# Design review: a minibinder for an ABM domain-containing protein

The starting design is a 64-residue minibinder that sits against an ABM domain-containing protein from Silvanigrellaceae through its second and fourth helices.

Target sequence: MTNNTVLSDIYNVAKPGKEILAVFAKVKVIPGNEQFFKEEMAKIVPLTLNEEGAYCYILHESLDDKSEFTLYEQWESEEHLQAHLSSAHMNQFFHAVKDIMQTGFPEIKTYKNII

Starting binder sequence: MKEEVEEIIEELKEKAGSGEYLLLSPFLRQLAEEDDEESRRKVKKIKKYVKENNFKEVFKELLS

Computed backbone of the complex, before any changes:
């Protein structure tokens, strides 16, 4: 199996028809902290993509509000997502960003794929 | 304290959205393995916040 001769292969996505746990995680930062948040995210993205069961982990910046970010994620299972959320790198990340999130809490919504 | 935390996690599972449950429950289980005075105070506050459906304050307390 050949992996990763193109940049699009760095962020694996599930094949059509595979059942996955999809996640949309939204964070709104206090204005002025956008670069810091992106830098902290950049530290955890490669670590997250090396985790068992991680298929997709892509940070998006809102076109309407530069302080708003959404992660789109795909995980093999709830157990894999929970292992991720309780990992050392995620613990460090949450501690680093807790005071710059407007609500102090990421908004996490989980979905199953249906098509 | 483990037994009390599992009761909190069960209430969290019933009340919270799936994302909140998946985020908070592993931290709660980690807290339950710490059996010092500070951890007991956190569990008492978290129990109250879960009863109030205040999951943002649960997260804040777990990270304090």

Binder helix 2 lies along the target's helical residues E78, Q82, L85 and S86 and reaches strand residues I108 and T110. Both helices meet the target's F94 and loop residues F105 and P106, and helix 4 extends to H95 and K98.

All structures and binding effects described here are computed, not measured. Each design applies changes to the binder in the reference, meaning the best design so far, and is compared with it.

## 1. F59L

Binder F59, in helix 4, rests against the target's F94, F105 and P106. The F59L variant's predicted grip is looser than before. Leucine keeps only F105, probably because it lacks the ring's reach and broad face. F59 stays.

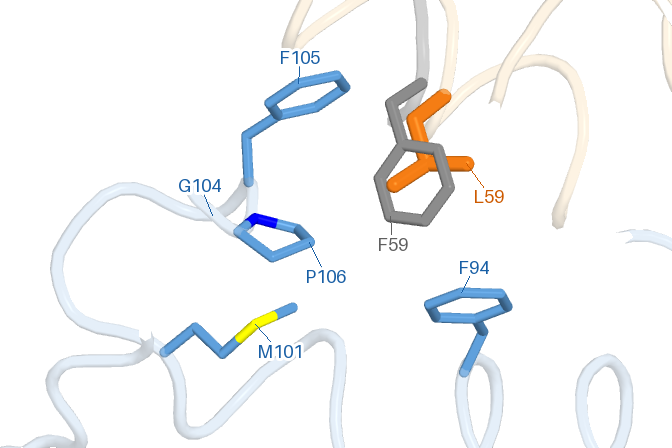
F59L beside target F94, M101, G104, F105 and P106, with the old side chain gray, the new one orange and target residues blue. These views use one predicted model apiece and draw its polar contacts as dashes; the text counts only contacts that most of the models share.

## 2. L62Y

Binder L62, in helix 4, has no lasting contact with the target. Per the model, L62Y probably boosts affinity. Tyrosine hydrogen-bonds to the target's N91, and binder F59 gains contact with target M101. A longer side chain with a polar tip plausibly reaches a partner that leucine cannot. This design becomes the reference.

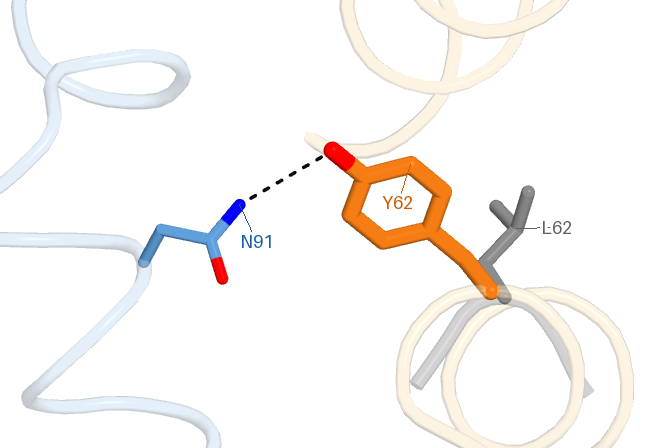
L62Y with target N91.

## 3. F59I

Binder F59 now touches the target's F94, M101, G104, F105 and P106. Carrying F59I, the binder is predicted to interact far more weakly than the reference. Isoleucine retains only F105. Helix 2 contacts also rearrange, with binder S18 losing its hydrogen bond to target T110. Like leucine, isoleucine seems unable to span the ring's patch, so F59 remains.

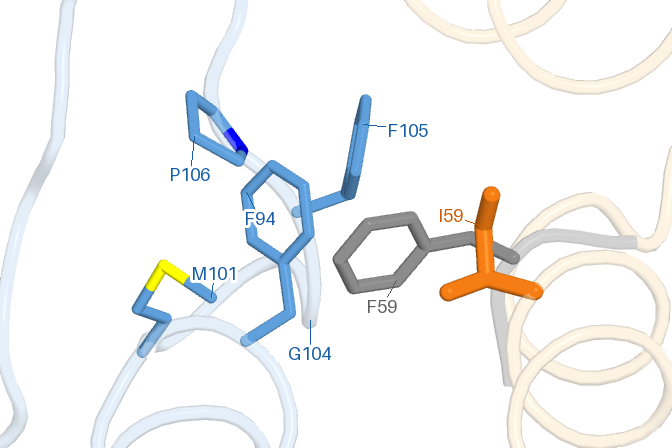
F59I with target F94, M101, G104, F105 and P106.

## 4. K60G and Y62H

In binder helix 4, K60 grazes the target's G104, and Y62 bonds to its N91. The modelled grip with K60G and Y62H is far looser than before. The variant cannot be placed reliably, so its contacts are unknown. Glycine may destabilize the helix and histidine may fall short of N91, but their effects cannot be separated. Neither is kept.

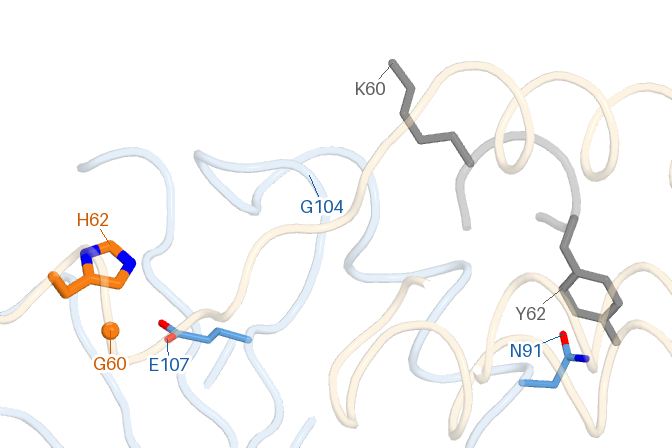
K60G and Y62H laid onto the earlier design's pose, with target N91, G104 and E107.

## 5. S25P and L63S

Binder S25, in helix 2, hydrogen-bonds to the target's Q82. L63, in helix 4, lies against target F94, H95 and K98, with a backbone bond to H95. Per the model, S25P with L63S probably lowers affinity sharply. Proline loses the Q82 bond, and serine loses the packing against H95 while keeping the backbone bond. The binder's S18 also lets go of T110. Helix strain from proline or reduced nonpolar surface could be responsible, and both changes are dropped.

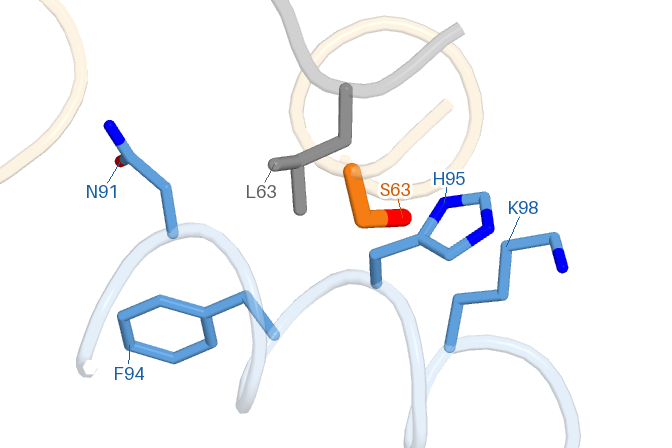
L63S with target N91, F94, H95 and K98.

## 6. G17N

Binder G17 sits in a loop before helix 2, without steady target contact. Carrying G17N, the binder forms a predicted interaction that roughly matches the reference's. Asparagine only brushes the target's I108, apparently too lightly to matter. G17 is retained.

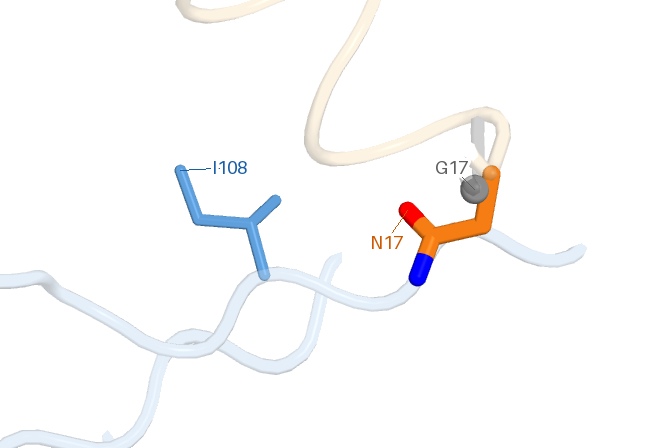
G17N with target I108.

## 7. L22I

Binder L22, in helix 2, lies against the target's E78, L81 and Q82. The L22I variant's computed grip is about as tight as before. Isoleucine keeps E78 and L81 and trades Q82 for T110, which looks like an even exchange between similar nonpolar side chains. L22 stays.

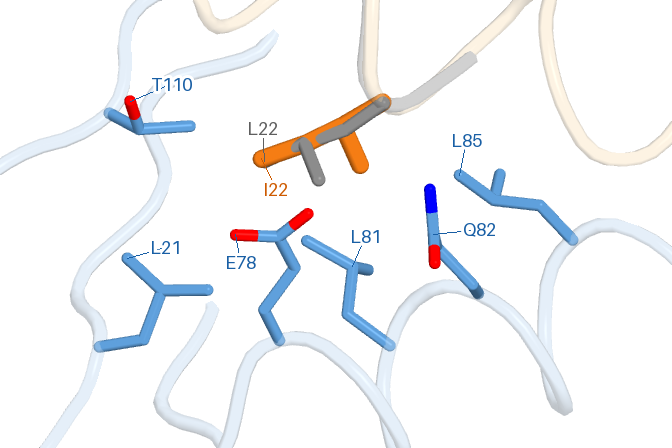
L22I with target L21, E78, L81, Q82, L85 and T110.

## 8. Y21Q and F27Y

In binder helix 2, Y21 skims the target's Q82 and F27 meets its F94. Per the model, Y21Q with F27Y probably lowers affinity. Neither new residue holds a steady contact, and the binder shifts. It gains backbone-directed bonds at target I108 and T110, while binder L23 loses target F94 and P106. The added hydroxyl may suit the nonpolar F94 patch poorly, though Y21Q could also be responsible. Both are discarded.

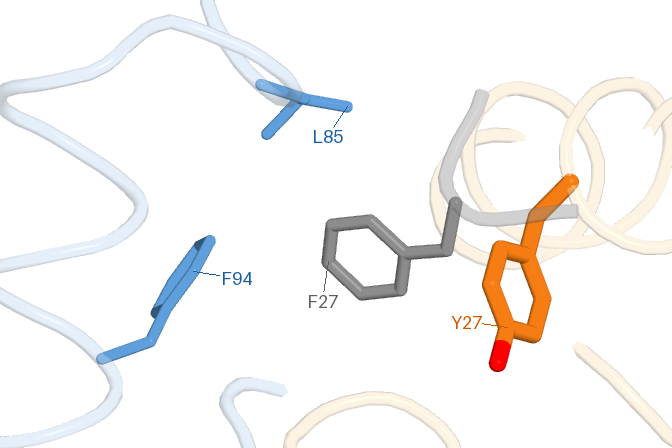
F27Y with target L85 and F94.

## 9. E20R

Binder E20, in helix 2, leans on the target's F105. Carrying E20R, the binder is expected to interact more weakly than the reference. Arginine also leans on F105, so the contacts do not explain the decline. E20 remains.

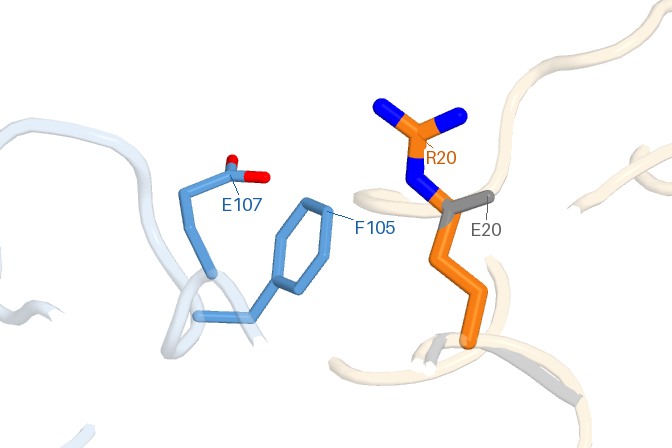
E20R with target F105 and E107.

## 10. L24V and F59V

Binder L24, in helix 2, touches the target's F105, while F59 covers F94, M101 and G104 through P106. The predicted grip with L24V and F59V is far looser than before. V24 has no stable contact, and V59 keeps only F105. The binder shifts, its L23 leaving target P106 and I108 and its S25 leaving Q82. Smaller side chains likely underfill the interface, consistent with the earlier F59 variants, though neither change is isolated. Neither carries forward.

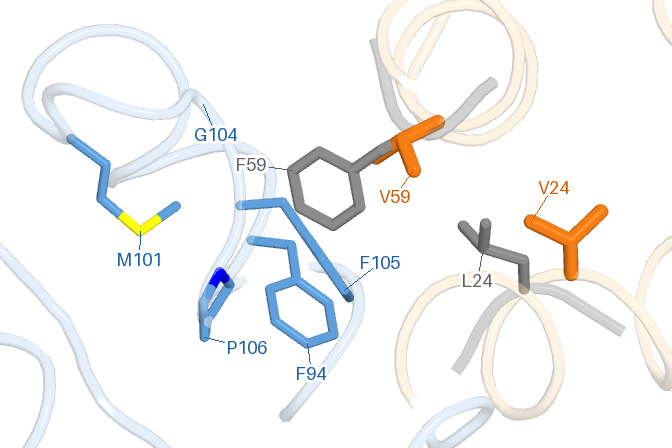
L24V and F59V with target F94, M101, G104, F105 and P106.

## 11. L63Q

Binder L63 contacts the target's F94, H95 and K98 near the end of helix 4. Per the model, L63Q probably lowers affinity greatly. No dependable bound arrangement emerges, so new contacts cannot be described. A polar amide is plausibly a poor substitute for leucine against aromatic rings and lysine's hydrocarbon stem. L63 stays.

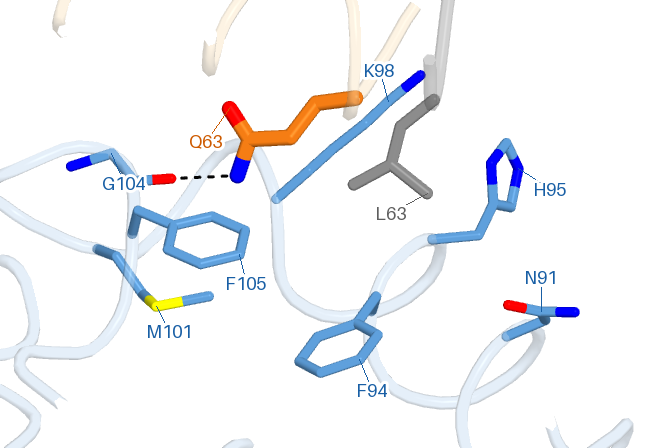
L63Q with target N91, F94, H95, K98, M101, G104 and F105.

## 12. P26A

Binder P26 sits within helix 2, against the target's Q82. Carrying P26A, the binder forms a predicted interaction stronger than the reference's. Alanine keeps that contact. Binder L22 gains a backbone hydrogen bond to Q82 but loses target L81, and binder L23 loses P106. Alanine restores a backbone NH and may relax the helix while staying small enough to fit. This design is the new reference.

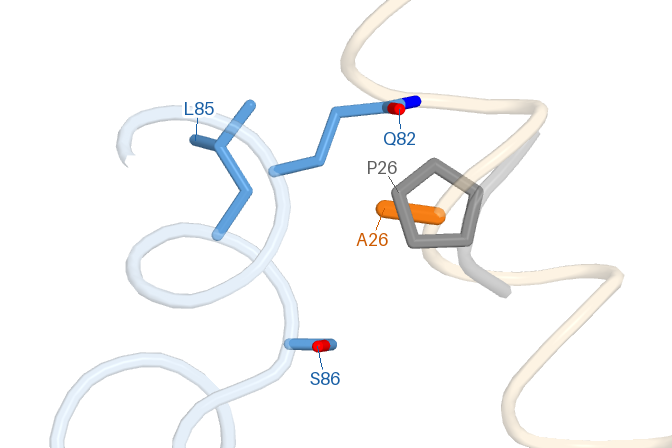
P26A with target Q82, L85 and S86.

## 13. A26R

Binder A26 rests against the target's Q82. The A26R variant's modelled grip is far looser than before. Arginine leaves Q82 to touch and hydrogen-bond with target S86. The new bond evidently does not compensate, perhaps because a long, charged side chain crowds a spot where the helices approach closely. A26 is retained.

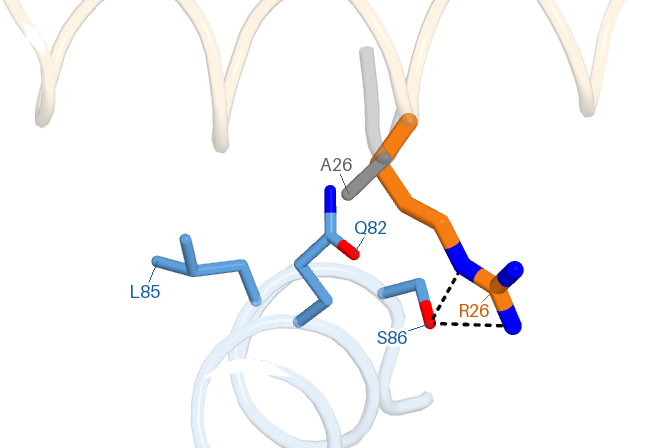
A26R with target Q82, L85 and S86.

## 14. Q30F

Binder Q30, further along helix 2, just reaches the target's S86. Per the model, Q30F probably leaves affinity about the same. Phenylalanine makes fuller contact with S86, and binder Y62 settles against target N91. A small polar serine probably offers a ring little to bury. The change is not adopted.

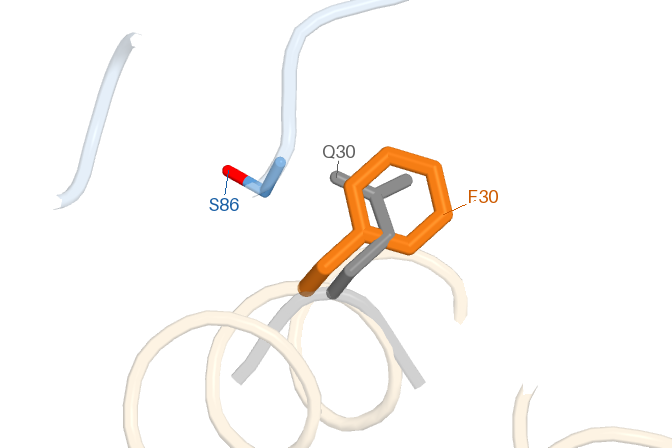
Q30F with target S86.

## 15. Q30V and K60R

Binder Q30 grazes the target's S86, while K60, in helix 4, has no steady partner in this reference. Carrying Q30V and K60R, the binder is predicted to interact more strongly. Valine still only grazes S86. Arginine forms a salt bridge with target D99 and a hydrogen bond to the backbone of K98, and binder R29 gains a bond to Q82. Arginine's broad, positive tip offers a plausible explanation, but neither change is tested alone. Both enter the reference.

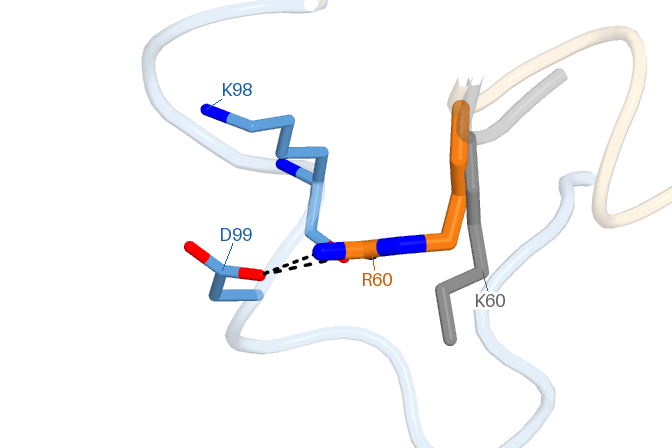
K60R with target K98 and D99.

## 16. L22M and L23A

In binder helix 2, L22 touches the target's E78 and Q82, and L23 nestles among its L85, F94, F105 and I108. The computed grip with L22M and L23A is looser than before. Methionine reaches target L21, E78, L81 and T110 and keeps the backbone bond to Q82. Alanine loses F94 and only skims its other partners, and binder R29 loses its Q82 bond. A cavity at position 23 may outweigh methionine's wider reach, though the pair leaves this uncertain. Both are set aside.

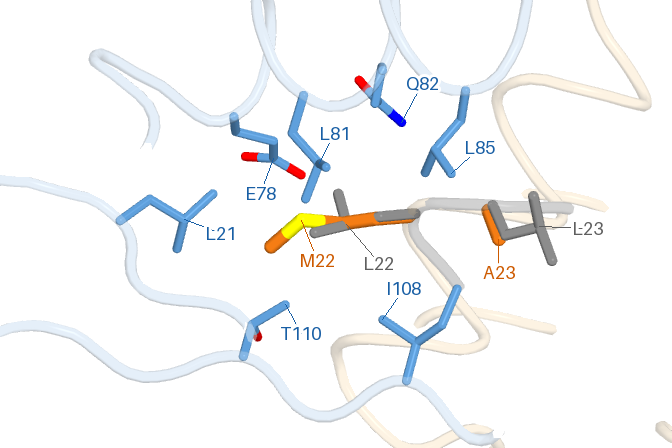
L22M and L23A with target L21, E78, L81, Q82, L85, I108 and T110.

## 17. K56V

Binder K56, in helix 4, lies against the target's loop at G104. Per the model, K56V probably has little effect on affinity. Valine keeps G104 and adds F105, suggesting that this spot needs no positive charge and gains little from extra nonpolar contact. K56 stays.

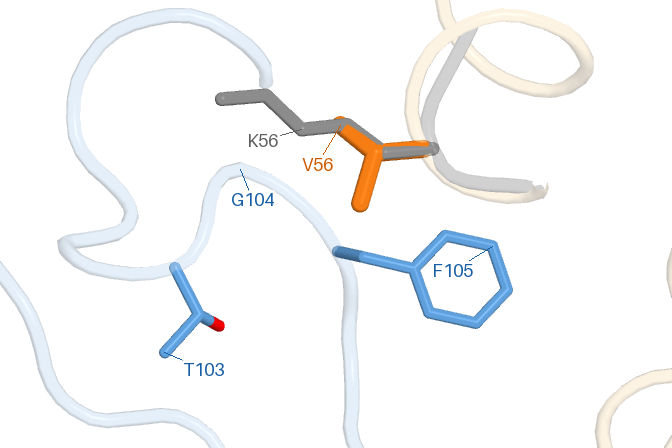
K56V with target T103, G104 and F105.

## 18. F59L

In the current reference, binder F59 touches the target's F94, M101, F105 and P106. Carrying F59L, the binder forms a predicted interaction weaker than the reference's. Leucine again keeps only F105. Binder K56 and L63 gain hydrogen bonds at target T103 and K98, while R60 loses its bond to K98. These rearrangements apparently cannot replace the ring's packing, and F59 is kept.

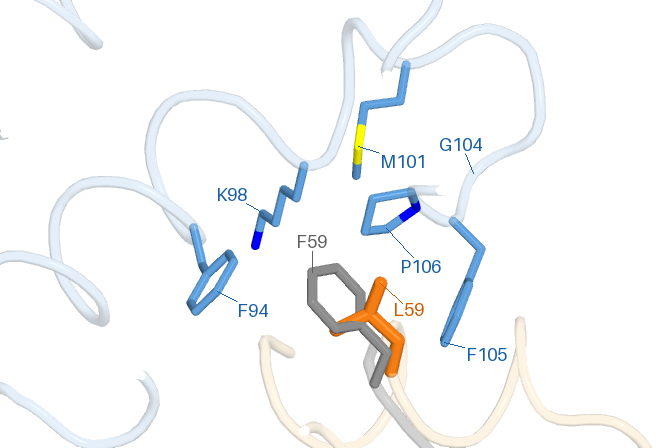
F59L with target F94, K98, M101, G104, F105 and P106.

## The resulting binder

Design 15 is the best overall, carrying P26A, Q30V, K60R and L62Y. Its predicted binding is far stronger than the starting design's, and its interface is modelled with confidence.

Final binder sequence: MKEEVEEIIEELKEKAGSGEYLLLSAFLRVLAEEDDEESRRKVKKIKKYVKENNFKEVFREYLS

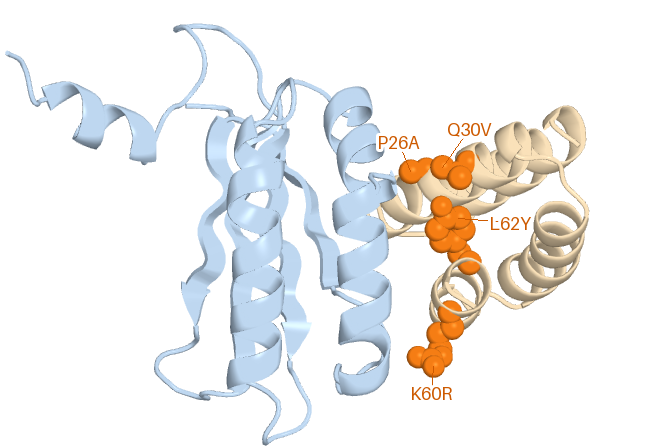
The whole final complex, with the target pale blue, the binder pale orange and side chains that differ from the start as orange spheres.

## What this target wants

The predictions favor full nonpolar coverage of the target's F94 and F105. Binder F59 is the clearest requirement, since every smaller aliphatic replacement loses most of its patch. L63 suits the F94, H95 and K98 surface. L23, L24 and F27 complete the nonpolar face, though they were changed only in pairs.

Around that core, the models favor a small, helix-friendly alanine at binder position 26 and tyrosine at 62, although the tyrosine's bond to N91 is not among the final steady contacts. Binder S18 bonds to target T110, S25 and R29 to Q82, and R60 pairs with D99, its benefit seen only alongside V30. Binder positions 17, 22, 30 and 56 tolerate the single substitutions tried.

The predictions argue against shrinking F59, making position 63 polar, or placing arginine at 20 or 26. With less certainty, they also discourage hollowing out position 23 and putting proline at 25 or glycine at 60.